A phenylalanine on one of the target's helices sits in the middle of this binding site, with a tyrosine two turns further along. The target is a bacterial two-component transcriptional regulator of the winged helix family, and the binder is a 65-residue minibinder that lays two helices against it.

Target sequence: MHVLILNHSPLQARFLQKAFRYENIGADLCRPENLNNMWYGQYEALLVPIQDWEHPPFHQLEKMILPLGQVPVLFTGKFHPPSPIREKLSEEGRRIFIGSHEPFQLIVQTIKNWGLQSSYSEEKRQIQWGDLELNLKAREVKRGTQFIRLKNKEFALLECLMRHPGEVLTRTFILEKVWDQNTNILSNTVDVHISRLRKKMDTRFERKMILTIPCVGYKLST

Starting binder: SSDEERKKAIEKLNKQFDELFKDYKEFVSSSSGEKAEEKLEKLLKKLDMFIEEMEEVEEEEEERR

This is the structural model for those sequences.
Amino acid sequence: MHVLILNHSPLQARFLQKAFRYENIGADLCRPENLNNMWYGQYEALLVPIQDWEHPPFHQLEKMILPLGQVPVLFTGKFHPPSPIREKLSEEGRRIFIGSHEPFQLIVQTIKNWGLQSSYSEEKRQIQWGDLELNLKAREVKRGTQFIRLKNKEFALLECLMRHPGEVLTRTFILEKVWDQNTNILSNTVDVHISRLRKKMDTRFERKMILTIPCVGYKLST
Amino acid sequence: SSDEERKKAIEKLNKQFDELFKDYKEFVSSSSGEKAEEKLEKLLKKLDMFIEEMEEVEEEEEERR
């Protein structure tokens, strides 16, 4: 399950991203000026933090969100929307406000319920490479006919490799994409998770899919 | 018995997460500036610890099944 967070504060946005991660929800961050450049088919919802309903004015927010089409939008903030805005939100079942005083679980439940309603788009959320299939929405992995259970970091690592098939990814690149852009190199974190991933992916197969490139990094091969 | 131990571990982690998120909300409501960023980085590190602990609990359950 994936959400997109619209935010201008990098540290606060990263906290929310990790809070969703605790609940097994993938989250990407997007600045308002980049919203039209995002691939929205992978997201169950857009999360829009609101400081007040006049900066920016709500009609600007509407114009930014309009191209997203069917993507549900969750607004959250300290201040309840004023009557004209609140009435507009209640006219559409895919637009909701949750006050910041509410527990995080209410946001999580709302997004999960929307995710269940959007199950018809599961095939758009699949990545394939050779006999590997990744279902991003269900967070499921299949190699050939066998389903493989992965932990969250193991799944994220495999997704990173599958988005760059046949490319050698350095440990620094993988660490930055999977663990966080601010990490000091925790020298063995990537290697440990590669080892766990190999144990789960290759145990019943003669052909290894995850290759070590000495002194450089890792790559996914067929 | 080990299912009960796992439920207790998850409940403890969820309680710690709720307290951490409450601290985050109070911080966001009242703080700004350089000390605000330093405190937020400390909250991020705690959250990383909770995520790792939850993943370990889930991994142990999956290995038994």
């Amino acid at each position: 399950m994936h959400v997109l967070i619209l935010n201008h504060s990098p540290l606060q946005a990263r906290f929310l991203q990790k809070a969703f991660r605790y609940e097994n929800i993938g989250a990407d961050l997007c600045r308002p000026e980049n919203l039209n450049n995002m691939w929205y088919g992978q997201y169950e919802a857009l999360l829009v933090p609101i400081q007040d309903w006049e900066h920016p004015p709500f009609h600007q927010l509407e114009k930014m969100i309009l191209p997203l089409g069917q993507v549900p939008v969750l607004f959250t903030g300290k201040f309840h929307p004023p009557s004209p805005i609140r009435e507009k939100l209640s006219e559409e079942g895919r637009r909701i406000f949750i006050g910041s005083h509410e527990p995080f679980q209410l946001i999580v439940q709302t997004i999960k319920n929307w995710g269940l309603q959007s199950s018809y788009s599961e095939e758009k959320r699949q990545i394939q490479w050779g006999d590997l299939e990744l279902n991003l929405k269900a967070r499921e992995v299949k190699r050939g006919t066998q389903f493989i259970r992965l932990k969250n970091k193991e799944f994220a690592l495999l997704e990173c490799l599958m988005r760059h098939p046949g490319e050698v990814l350095t440990r620094t690149f993988i660490l930055e994409k999977v663990w966080d852009q601010n990490t000091n190199i925790l020298s063995n974190t990537v290697d440990v998770h590669i080892s766990r991933l190999r144990k789960k992916m290759d145990t019943r197969f003669e052909r290894k899919m995850i290759l070590t490139i000495p002194c450089v990094g890792y790559k996914l091969s067929t | 018995s080990s299912d009960e131990e796992r439920k207790k571990a998850i409940e403890k982690l969820n309680k710690q997460f709720d307290e951490l998120f409450k601290d985050y909300k109070e911080f966001v409501s009242s703080s700004s500036g350089e000390k605000a960023e330093e405190k937020l980085e400390k909250l991020l590190k705690k959250l990383d610890m909770f995520i790792e602990e939850m993943e370990e609990v889930e991994e142990e359950e999956e290995e038994r099944r």

The phenylalanine is the target's F15, which meets hydrophobic side chains from both binder helices, and the tyrosine is its Y22. Every structure and every effect on binding described here is computed by a predictive model rather than measured. Each trial alters the parent, meaning the best design so far, and is compared with it.

Trial 1 makes the substitution F17->R in the binder's first helix, where F17 rests against the target's A19, Y22 and F104. Adding it should make binding far weaker. The variant cannot be placed reliably on the target, probably because a charged side chain is costly to bury in this largely nonpolar patch.

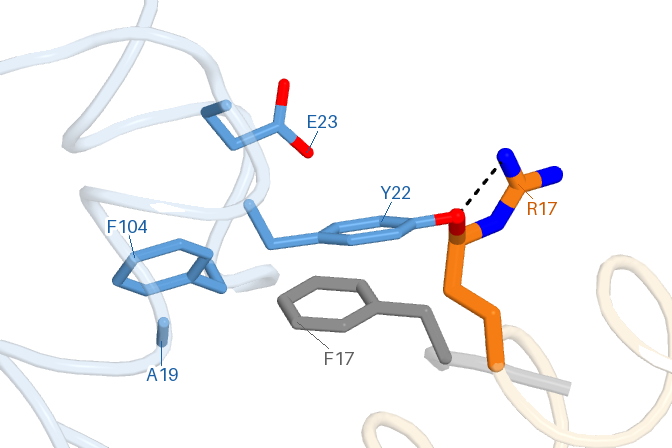
F17->R near target A19, Y22 and F104, with the old side chain gray, the new one orange and target residues blue. Here and below, any dashes link polar atoms that lie close in one sampled model; the text follows the consensus of the predictions, so the two can differ.

Trial 2 combines F17->I/F21->M/D48->L. One turn beyond F17, the binder's F21 touches target F15, L16 and F104, while D48, on the second helix, forms a salt bridge with target K18. This binder is predicted to be much looser than the parent, and its position is uncertain. Two rings and a charge pair disappear together, so the loss cannot be assigned to any one.

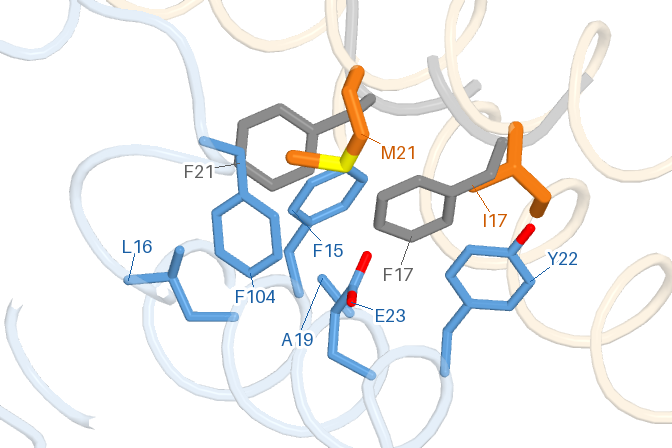
F17->I and F21->M beside target F15, L16, Y22 and F104.

Trial 3 tries L20->K/F21->V/L47->V. All three original residues lie against target F15, and L47 also reaches target K18 and A19. In the prediction, the variant looks like a far worse binder than the parent. No dependable binding arrangement emerges; two smaller side chains and a new charge plausibly undo the hydrophobic cover over F15.

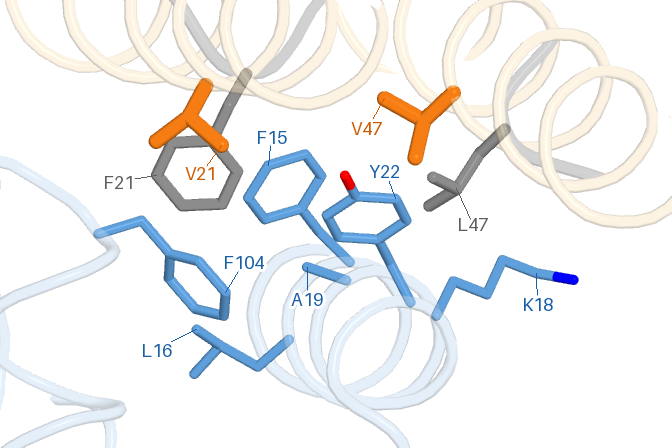
F21->V and L47->V around target F15, L16, K18 and A19.

Trial 4 is Y24->R, replacing a first-helix ring that leans on target F15. The variant is expected to lose much of its affinity. Its contacts cannot be read with confidence, but a flexible, charged arginine is presumably a poor stand-in for a ring here.

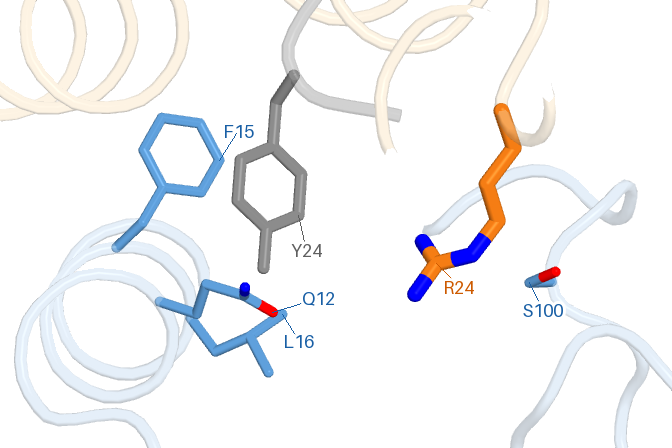
Y24->R laid onto the parent's pose, near target Q12, F15 and L16.

Trial 5 introduces E62->W near the end of the second helix, where the glutamate only grazes target R149. Given this substitution, the binder is predicted to bind about as before. The tryptophan does settle against R149, a reminder that an added peripheral contact need not help. The starting design remains the parent.

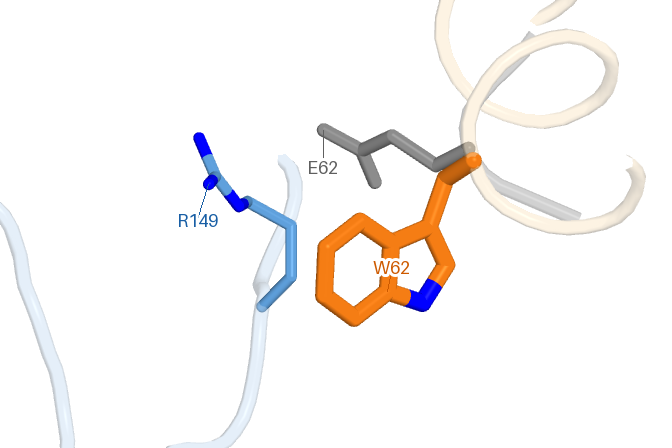
E62->W beside target R149.

Trial 6 applies F17->V/L44->Q/E58->Q. Besides the F17 patch, this involves L44, which lies across target R14, F15 and K18, and E58, which brushes target N24. These substitutions should weaken modelled binding greatly, and the complex is no longer well defined. Shrinking position 17 and making position 44 polar are both plausible causes.

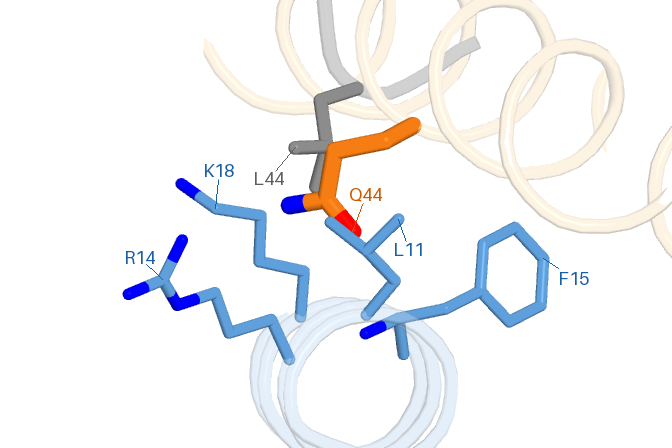
L44->Q among target L11, R14, F15 and K18.

Trial 7 makes K25->N in the first helix, where the lysine skims the target loop of S100, H101 and E102. The binder is predicted to be tighter than the parent. N25 sits against S100 and hydrogen bonds to its backbone, suggesting that a short amide fits this loop better than a long, mobile lysine. The variant becomes the parent.

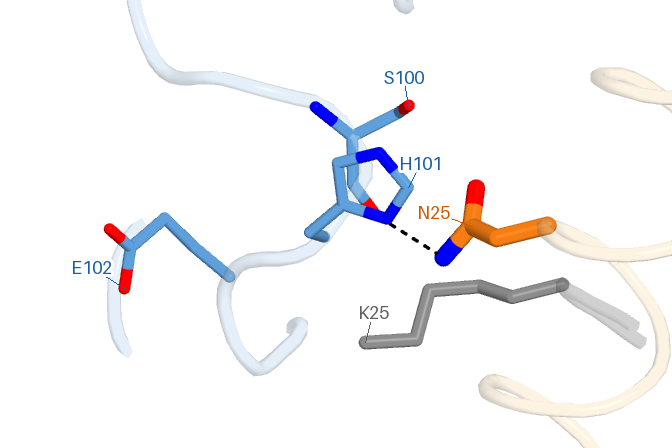
K25->N next to target S100, H101 and E102.

Trial 8 pairs S29->E/E55->D. In the parent, S29 contacts target K78 and E55 contacts target K153. The modelled variant looks neither better nor worse, and is set aside. E29 keeps the K78 contact and adds a hydrogen bond to target S100, whereas the shorter D55 hardly reaches target K151 and K153. The effects may cancel, or both may be small.

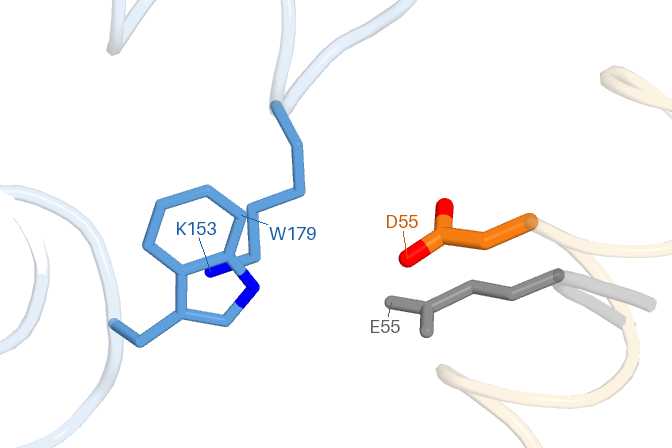
E55->D with target K153 and W179.

Trial 9 tests F17->Y/F50->I, changing two binder rings that touch target Y22. The variant is expected to lose affinity. Both new residues still meet Y22, and Y17 hydrogen bonds to target E23 and the backbone of A19, but its contact with target F104 is gone. Elsewhere contacts shift, with binder V28 and S29 leaving target Q12 and K78. The hydroxyl may draw the ring out of its nonpolar seat, though F50->I could contribute.

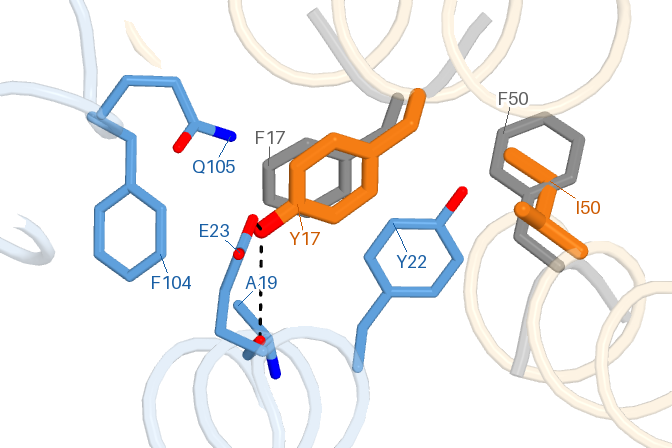
F17->Y and F50->I near target A19, Y22, E23 and F104.

Trial 10 brings F21->N/F50->G/E58->D. In this parent F21 touches target F15, P103 and F104, F50 touches target Y22, and E58 has no lasting partner. With these substitutions, the binder is predicted to bind far worse, and it finds no reliable placement. A polar residue in a hydrophobic pocket could explain this, as could a glycine that loosens the second helix.

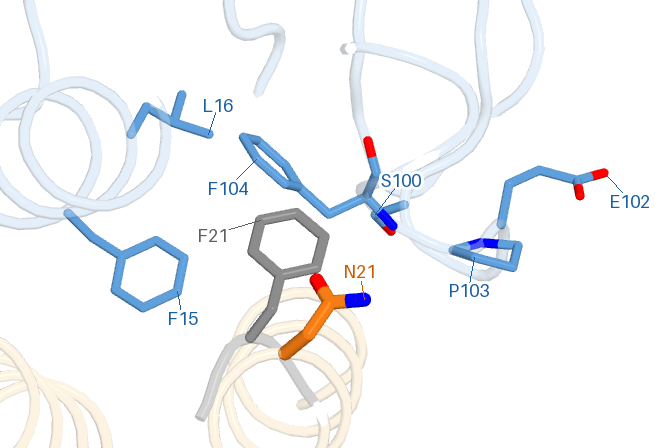
F21->N among target F15, L16, P103 and F104.

Trial 11 makes F21->W/L44->I, altering the same pocket residue and the leucine over target R14, F15 and K18. Adding the pair should make modelled binding tighter. W21 keeps the phenylalanine's partners, also reaches target L16 and I107, and hydrogen bonds to the backbone of target E102, while I44 keeps the leucine's contacts. The larger ring with its NH donor is the likelier source of the gain, although it is not tested alone. Both substitutions are carried forward.

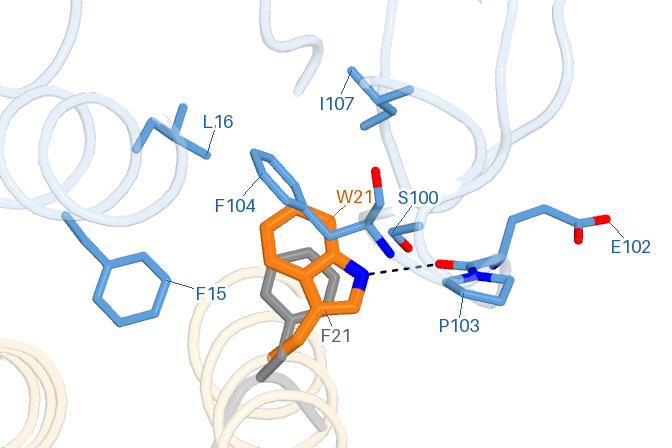
F21->W with target F15, L16, E102, P103, F104 and I107.

Trial 12 combines Y24->F/S29->Y/F50->K. On the target, Y24 now touches Q12, F15 and L16, while the binder's S29 meets K78 and its F50 meets Y22. The result is predicted to be tighter than the parent, and replaces it. Y29 hydrogen bonds to target Q12 and spreads over target Q51, G77, K78 and S100. F24 stays on Q12 and F15, and K50 on Y22, though binder L20 and L43 ease away from F15. The surface newly covered by Y29 may explain the gain, but the three substitutions are not separated.

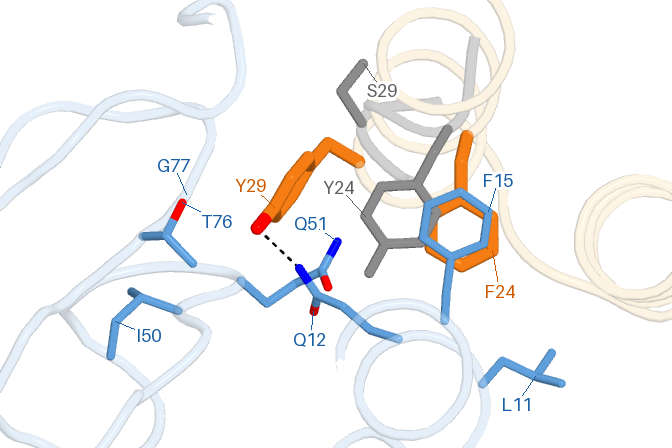
Y24->F and S29->Y near target Q12, F15, Q51 and G77.

Trial 13 tries K7->A/N14->D/E58->N. Of these binder residues only N14 steadily engages the target, through hydrogen bonds to Y22. The computed variant looks no better or worse than the parent, which stays. D14 preserves those bonds, the other two positions remain unengaged, and binder V28 slips off target Q12. Aspartate, similar in shape to asparagine, seems able to do the same job.

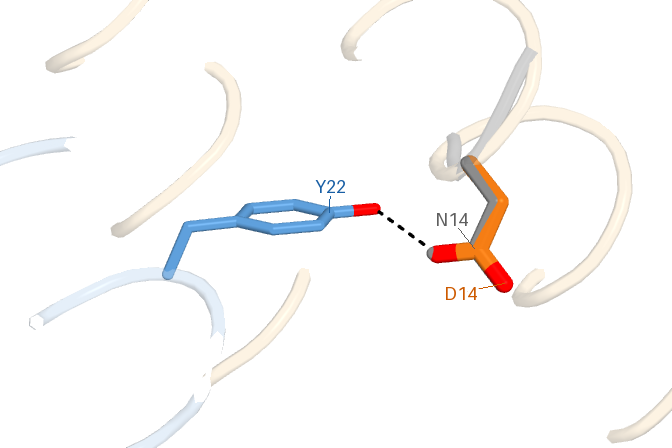
N14->D beside target Y22.

Trial 14 introduces F17->D/L40->R. F17 still rests on target A19, Y22 and F104, and L40, in the second helix, on target L11. The variant is expected to suffer a large loss of affinity, with no trustworthy picture of the complex. Burying charge at position 17 is a likely cause, as in trial 1, and the arginine may add to the cost.

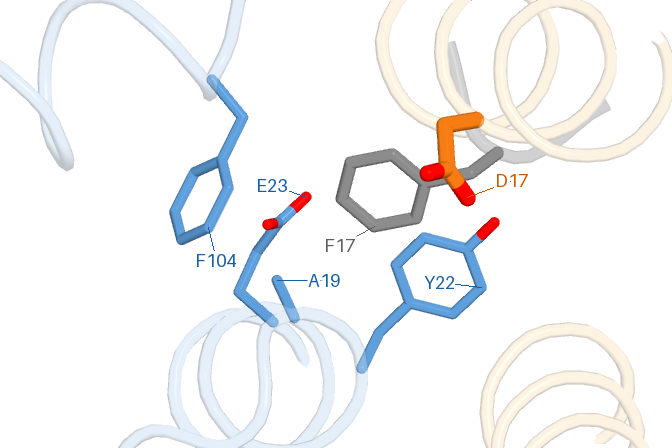
F17->D laid onto the parent's pose, near target A19, Y22, E23 and F104.

Trial 15 pairs N14->D/K50->V, at positions that approach target Y22 from different binder helices. Given both, the binder is predicted to bind no differently, so neither is kept. D14 retains the hydrogen bonds and V50 lies against the ring. Apparently several kinds of side chain can supply the contact at position 50.

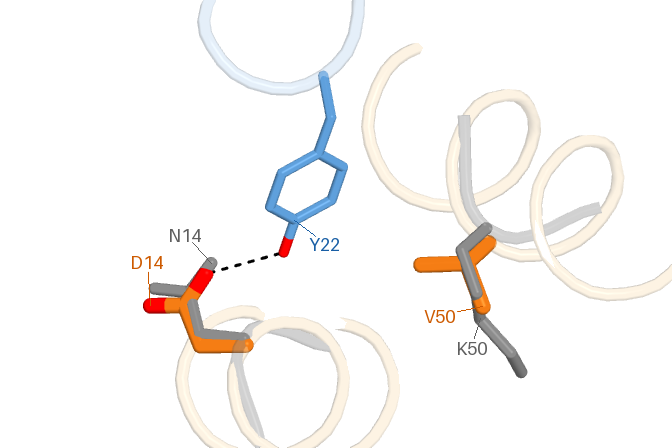
N14->D and K50->V around target Y22.

Trial 16 is L20->S, at a first-helix leucine that now makes only glancing contact with target F15. This substitution should make predicted binding far weaker. S20 still grazes F15, binder Y29 loses its hydrogen bond to target Q12, and binder F24 and L43 pick up target L16 and F15, respectively. These shifts hardly explain so large a drop. Perhaps the leucine braces the binder's helices in a way that a small, polar serine cannot.

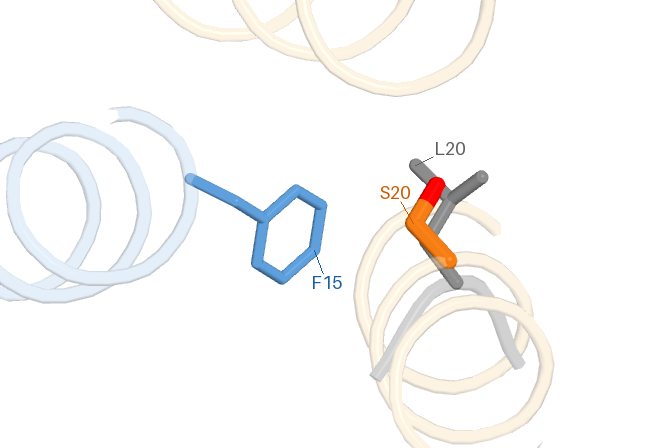
L20->S beside target F15.

Trial 17 makes N14->D/E58->N, again changing the binder's hydrogen-bonding partner for target Y22 and an unengaged glutamate. Predicted binding is on par with the parent, which is retained. D14 holds on to Y22, and although it lies near the like charge of target E23, no clear penalty appears.

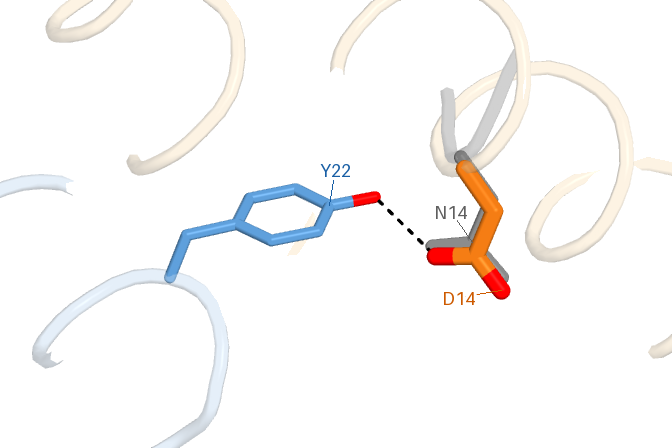
N14->D with target Y22.

Trial 18 shortens two second-helix residues with I51->V/E59->D. I51 touches target K18, R21 and Y22, while E59 has no persistent contact in this parent. The modelled variant looks about as good a binder as the parent and is not adopted. V51 keeps R21 and Y22 but gives up K18, suggesting that this particular contact is dispensable, and D59 remains free.

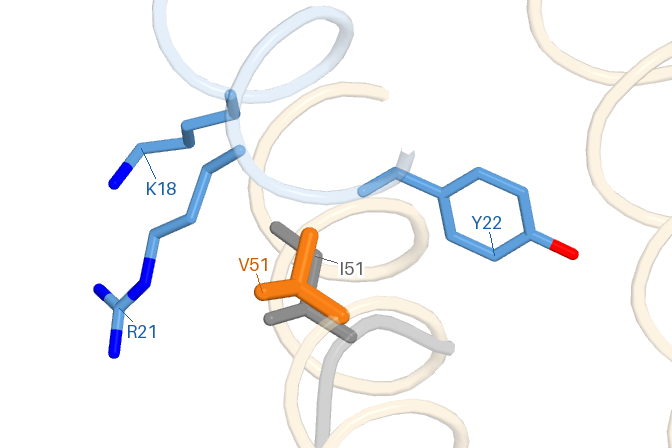
I51->V near target K18, R21 and Y22.

The best design overall is the one from trial 12. It carries F21->W/Y24->F/K25->N/S29->Y/L44->I/F50->K and is predicted to bind far better than the start, with a confidently modelled interface.

Final binder: SSDEERKKAIEKLNKQFDELWKDFNEFVYSSSGEKAEEKLEKLIKKLDMKIEEMEEVEEEEEERR

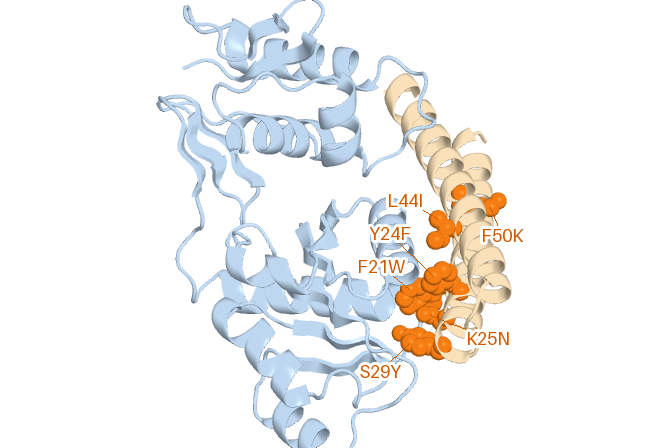
The final complex, with the target pale blue, the binder pale orange and side chains that differ from the start as orange spheres.

For this target, the predictions favor a row of aromatic side chains along the binder's first helix. Phenylalanine suits position 17, against target A19, Y22 and F104; every variant that replaces it fares worse, even the one with tyrosine. The favored design has tryptophan at 21, filling the pocket between target F15 and F104 while bonding to the E102 backbone, and either phenylalanine or tyrosine serves at 24. Toward the target's loops, asparagine at 25 helps by itself, and tyrosine at 29 belongs to a favorable combination. Asparagine or aspartate at 14 maintains the hydrogen bonds to target Y22.

On the second helix, the favored designs keep aliphatic residues at 40, 44, 47 and 51 along the target helix from L11 to Y22, and D48 paired with target K18, although none of these is tested alone. Binder positions 50, 55, 58, 59 and 62 accept some changes with little predicted effect. The predictions argue against putting charged or small polar residues into the hydrophobic center, including at binder L20, whose light contact with the target understates its importance. They also caution against judging a substitution by new contacts alone, since added hydrogen bonds appear in better, unchanged and worse designs alike.